# Substitutions in a minibinder against a heavy-metal-associated domain

A proline in a target loop marks this binding site, with small nonpolar residues beside it and acidic side chains on a neighboring helix. The target is a heavy-metal-associated domain-containing protein from Xanthomonadaceae, possibly a single domain of it, and the binder has 71 residues. Nothing here is measured: all structures and effects on binding are computed.

Target sequence: MEFHVRASRPLPPLAIIEDALLAFDPASVVDLDLVQGLRVNAAIDAAQLVELLNGVGGHVLPDEVEQQPSVCCGGCSG

Starting binder: SLSPKERLADLEIKIAVHTAKANEVAAELKEMAANGEEGSPEYRSKFNRFIKYNEAIETNQKWYDEIRAQL

All substitutions are in the binder. Each variant is compared with the working design, the best one up to that point.

## Aspartate 10 to leucine and alanine 56 to valine

Asp10, on the first helix, has no stable target contact, while Ala56, on the second, grazes target Leu22 and Pro26. In our computational screen, the pair is predicted to weaken binding greatly. No reliable binding pose emerges, and neither substitution can be blamed alone.

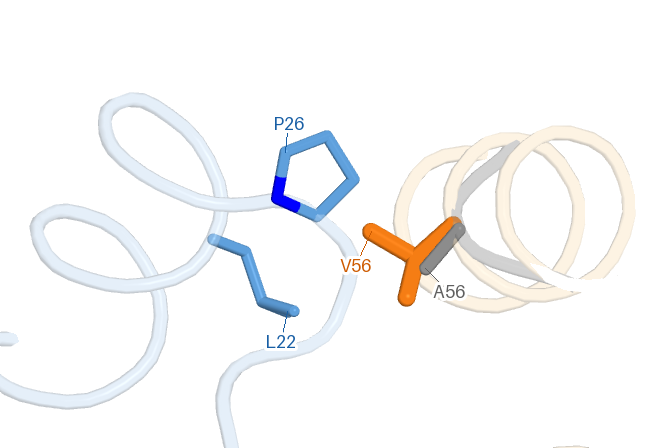
Alanine 56 to valine, overlaid on the earlier pose, with the old side chain gray, the new one orange, and target Leu22 and Pro26 blue. In every panel, a dashed line is a polar contact in that particular model; the discussion ignores those that don't recur across predictions.

## Aspartate 10 to glycine

Here Asp10, with no steady partner, changes alone. When you put glycine in its place, predicted affinity falls sharply. The binder's placement becomes uncertain; glycine may loosen the helix, but no lost contact explains the result.

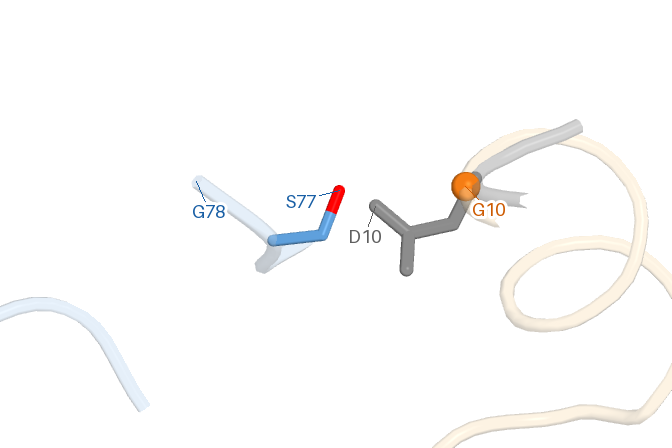
Aspartate 10 to glycine, overlaid on the earlier pose, near target Ser77 and Gly78.

## Serine 1 to glutamate

Ser1 lies in the binder's terminal loop and has no lasting target contact. The prediction marks glutamate as probably a neutral change. Glu1 finds no partner either, and serine stays.

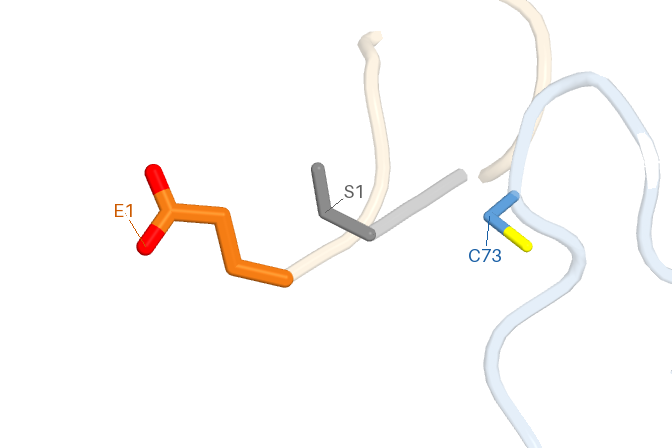
Serine 1 to glutamate, with target Cys73.

## Tyrosine 53 to histidine

Tyr53, on the second helix, hydrogen-bonds to target Glu18 and rests against Glu18 and Leu22. Our screen predicts that histidine weakens binding. The binder adopts another pose, with His53 against target Ala43. The shorter side chain probably cannot supply both tyrosine's hydrogen bond and its packing.

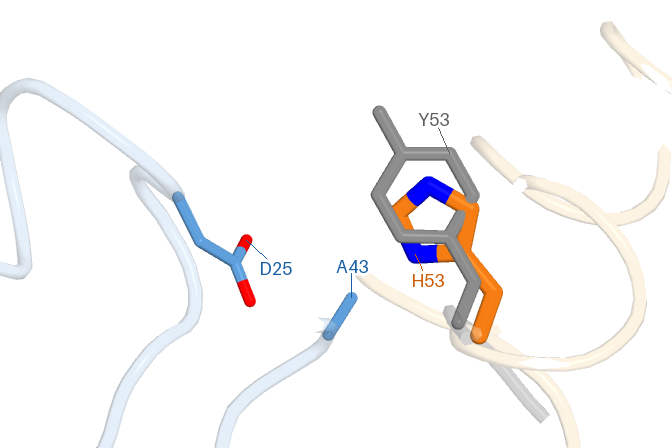
Tyrosine 53 to histidine, with the old binder overlaid on the new pose, near target Asp25 and Ala43.

## Asparagine 60 to arginine

Asn60, on the second helix, hydrogen-bonds to the backbone of target Pro26 and touches Ala27. When you put arginine here, modelled affinity drops steeply. No dependable pose is found, perhaps because a long, charged side chain fits poorly against this loop.

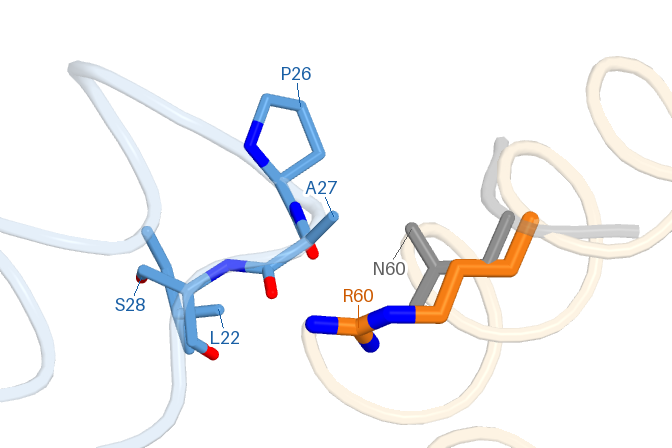
Asparagine 60 to arginine, overlaid on the earlier pose, near target Leu22, Pro26, Ala27 and Ser28.

## Aspartate 10 to histidine

This variant replaces Asp10, which holds no target residue steadily, with an imidazole ring. The computed verdict is probably a much worse binder. The pose is unresolved, and the contacts offer no explanation.

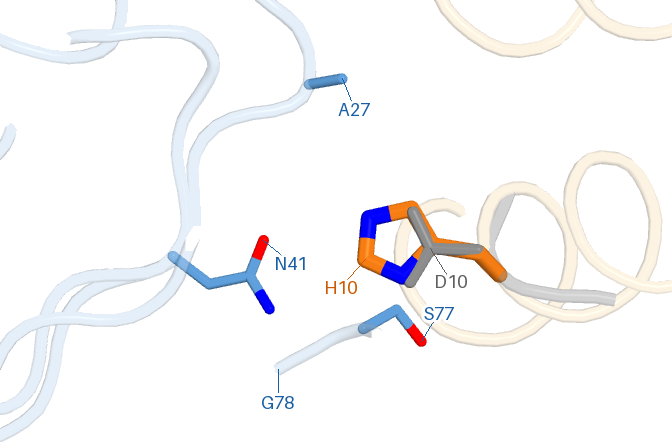
Aspartate 10 to histidine, overlaid on the earlier pose, near target Ala27, Asn41, Ser77 and Gly78.

## Leucine 2 to phenylalanine and tyrosine 53 to arginine

Leu2, in the terminal loop, has no regular partner, whereas Tyr53 engages target Glu18 and Leu22. In our screen, the pair is predicted to weaken binding. The complex has no trustworthy pose. Losing tyrosine is a plausible cause, although the two effects are not separated.

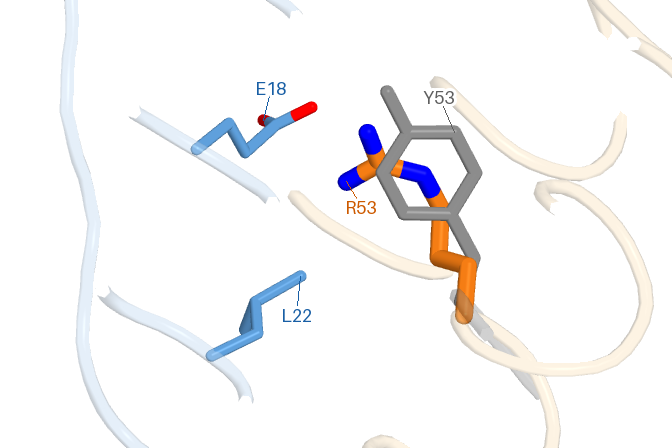
Tyrosine 53 to arginine, overlaid on the earlier pose, near target Glu18 and Leu22.

## Lysine 14 to alanine

Lys14, on the first helix, lies against target Val29 and hydrogen-bonds to target Asn41 and the Ala27 backbone. When you put alanine here, predicted affinity rises, and this variant becomes the working design. Ala14 simply rests on target Ala27, which binder Asn60 stops touching. A small, helix-favoring residue may fit this loop better and avoid the cost of partly burying a charge, outweighing the lost hydrogen bonds.

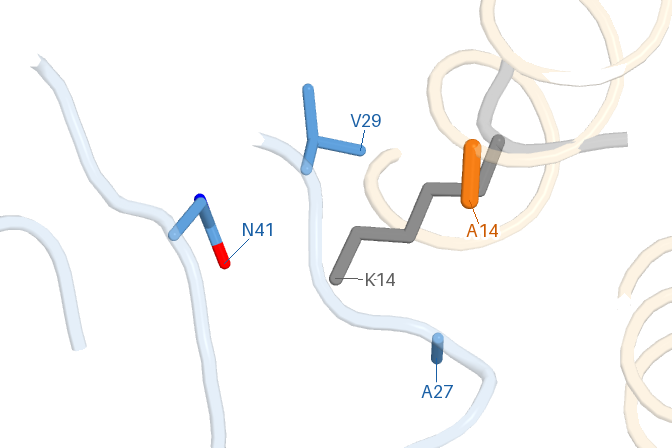
Lysine 14 to alanine, with target Ala27, Val29 and Asn41.

## Asparagine 60 to valine

Asn60 still hydrogen-bonds to the backbone of target Pro26. Valine is computed to be probably neutral and is not carried forward. Val60 sits against target Pro26 and Ala27, binder Ala56 gains contact with Pro26, and binder His18 trades its packing on Ala27 for a hydrogen bond to the Pro26 backbone. These gains seem to balance the losses.

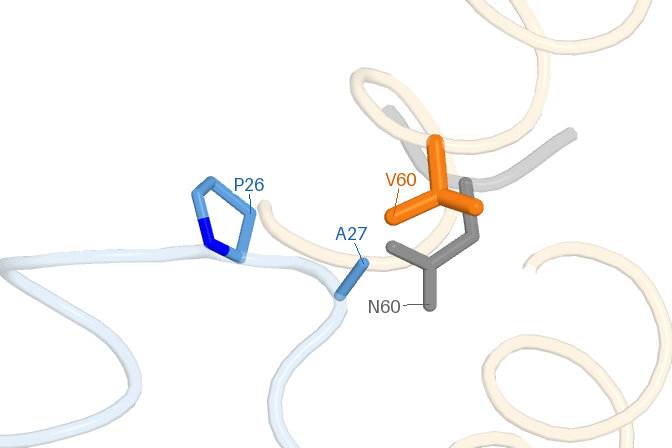
Asparagine 60 to valine, with target Pro26 and Ala27.

## Arginine 49 to leucine

Arg49, on the second helix, forms salt bridges with target Glu18 and Asp19, touches target Ala15 and hydrogen-bonds to its backbone. Our screen predicts much weaker binding with leucine. The pose changes and Leu49 has no stable partner, presumably because a short, uncharged side chain cannot engage the acidic helix.

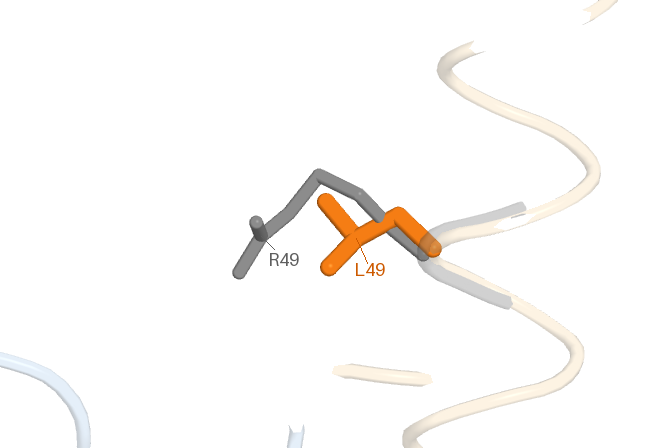
Arginine 49 to leucine, with the old binder overlaid on the new pose and no target residue close enough to draw.

## Aspartate 10 to isoleucine and asparagine 60 to leucine

Asp10 now brushes target Asn41, and Asn60 bonds to the target's Pro26 backbone. When you put both substitutions in, expected affinity falls a long way. No clear pose results. Since valine is tolerated at position 60, the lost hydrogen bond alone is an unlikely explanation.

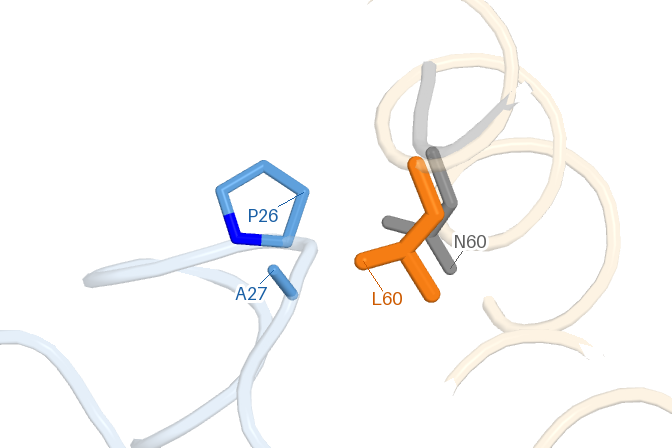
Asparagine 60 to leucine, overlaid on the earlier pose, near target Pro26 and Ala27.

## Aspartate 10 to valine and valine 25 to alanine

Asp10 only skims target Asn41, and binder Val25, also on the first helix, has no persistent target contact. The prediction reads as probably a better binder, and both substitutions join the working design. Neither new residue contacts the target steadily, so the contacts do not explain the gain, and neither earns individual credit.

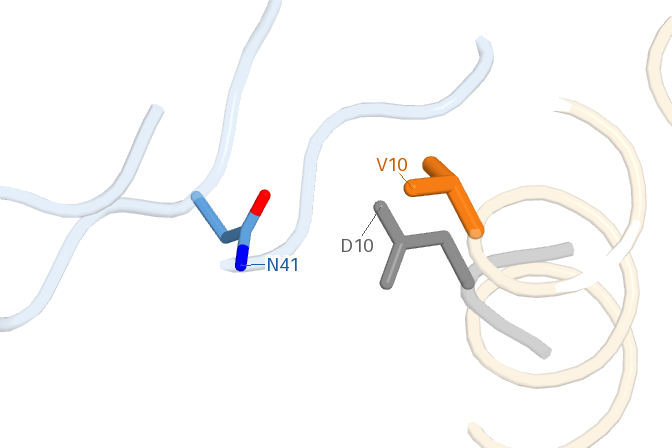
Aspartate 10 to valine, with target Asn41.

## Valine 17 to lysine and arginine 49 to lysine

Val17, on the first helix, meets target Val29, while Arg49 holds target Ala15, Glu18 and Asp19. In our screen, the pair is predicted to weaken binding severely. The binder cannot be placed reliably. Lys17 may put charge into a nonpolar contact, or Lys49 may miss arginine's broader hydrogen bonding.

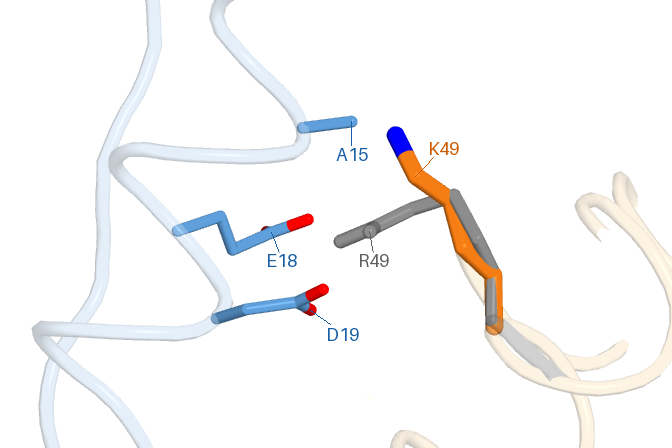
Arginine 49 to lysine, overlaid on the earlier pose, near target Ala15, Glu18 and Asp19.

## Tyrosine 53 to asparagine

Tyr53 retains its hydrogen bond to target Glu18 and its packing against Glu18 and Leu22. When you put asparagine here, computed affinity falls sharply. No convincing pose remains. Asparagine can hydrogen-bond, but likely lacks the necessary reach and flat surface.

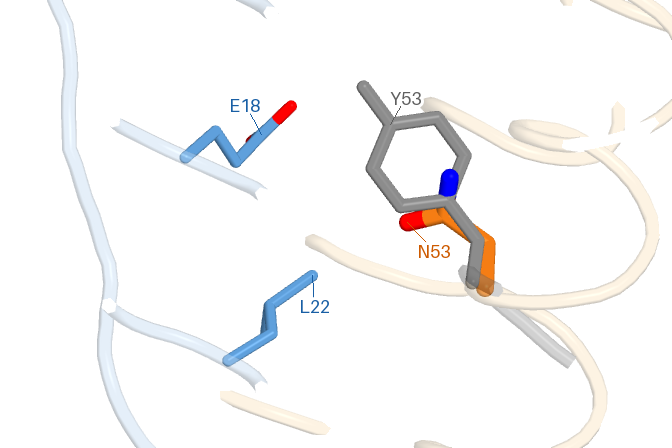
Tyrosine 53 to asparagine, overlaid on the earlier pose, near target Glu18 and Leu22.

## Valine 17 to tyrosine

Val17 makes a nonpolar contact with target Val29. With tyrosine, the modelled result is probably a far worse binder. Tyr17 lies against target Pro26 and Ala27 in a different pose, suggesting that the ring is too bulky for valine's place.

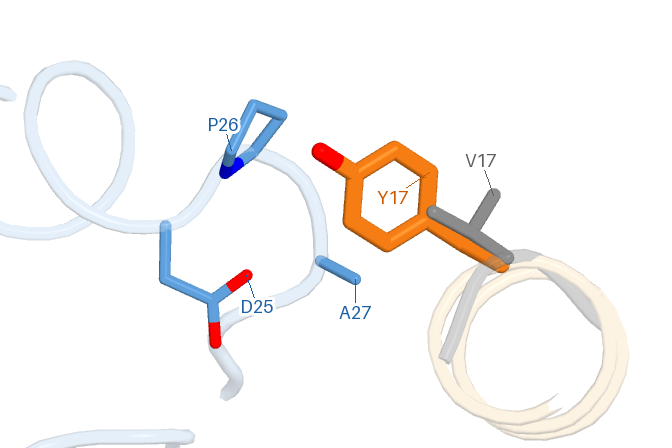
Valine 17 to tyrosine, with the old binder overlaid on the new pose, near target Asp25, Pro26 and Ala27.

## Leucine 11 to tyrosine

Leu11, on the first helix, makes glancing contact with target Ala27. Our screen predicts that tyrosine weakens binding greatly. Tyr11 does settle against Ala27, so the contacts leave the loss unexplained, though crowding is possible.

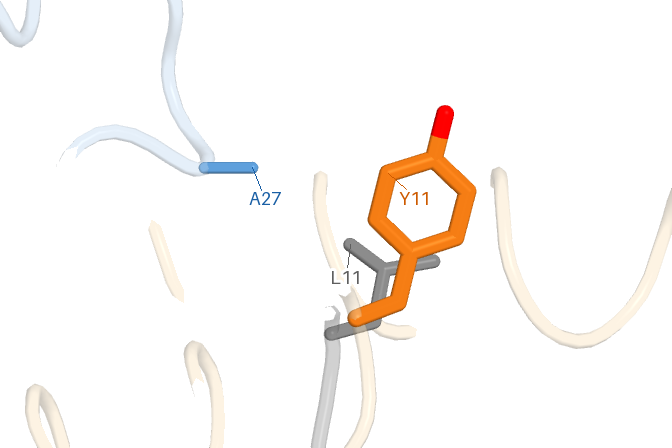
Leucine 11 to tyrosine, with target Ala27.

## Tryptophan 63 to glutamate

Trp63, on the second helix, leans on target Pro26. When you put glutamate here, predicted affinity rises, and the working design takes the substitution. Glu63 has no steady target contact, but binder Arg7 gains a salt bridge with target Asp25. The benefit may be indirect, with removal of the large ring allowing that pair to form.

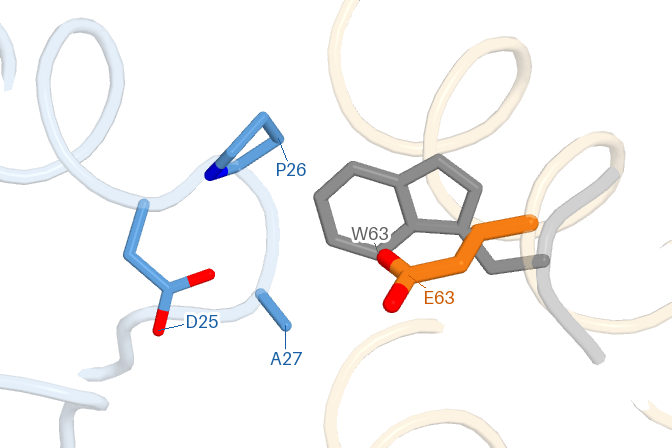
Tryptophan 63 to glutamate, with target Asp25, Pro26 and Ala27.

## Lysine 21 to isoleucine and arginine 49 to valine

Lys21, on the first helix, forms a salt bridge with target Glu18 and hydrogen-bonds to the target's Val30 backbone. Arg49 pairs with target Glu18 and Asp19 and touches Ala15. The computed verdict is probably a much worse binder. The pose is undefined, plausibly because both positive charges facing the acidic helix are gone.

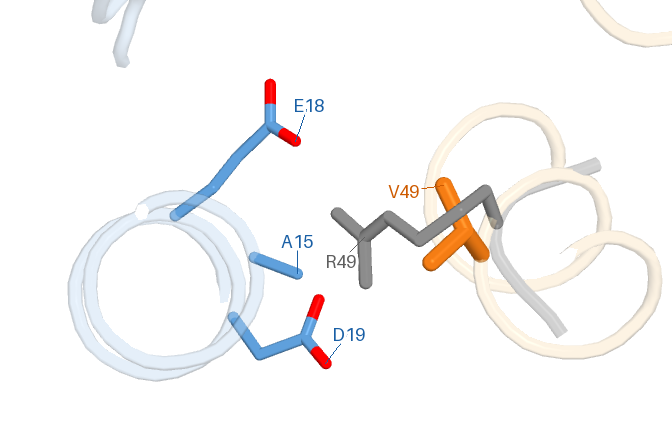
Arginine 49 to valine, overlaid on the earlier pose, near target Ala15, Glu18 and Asp19.

## The resulting design and what the target wants

The best design combines lysine 14 to alanine, aspartate 10 to valine, valine 25 to alanine and tryptophan 63 to glutamate. It is predicted to bind far better than the start, with a confidently modelled interface.

Final binder: SLSPKERLAVLEIAIAVHTAKANEAAAELKEMAANGEEGSPEYRSKFNRFIKYNEAIETNQKEYDEIRAQL

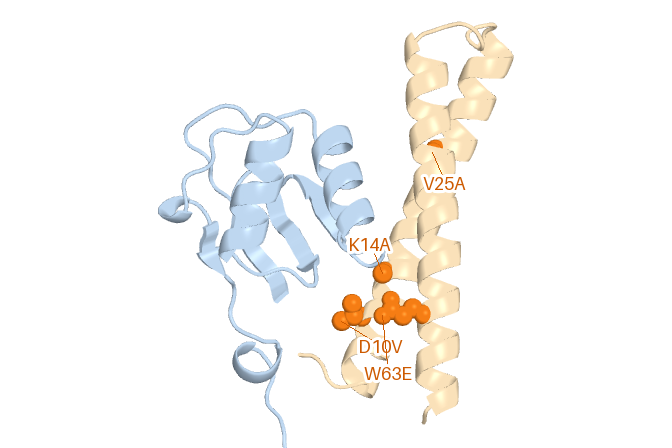
The final complex, with the target pale blue, the binder pale orange and side chains that differ from the start as orange spheres.

Against the target's acidic helix, the predictions favor long, positive side chains and a tyrosine. Binder Arg49 pairs with target Glu18 and Asp19, while binder Lys21 and Tyr53 also converge on Glu18. Every variant replacing one of these fares worse, although Lys21 is never changed alone.

Around target Pro26 to Val29, they favor compact nonpolar residues, binder Ala14 and Val17, alongside hydrogen bonds to the target backbone from binder His18 and Asn60. Valine serves about equally well at position 60, and binder Arg7 adds a salt bridge to target Asp25.

The predictions argue against bulky or long side chains at binder positions 11, 14, 17 and 60, and prefer glutamate to tryptophan at 63. Position 10 calls for caution: it scarcely meets the target, yet of the variants that change it, only valine paired with binder Ala25 is predicted to help.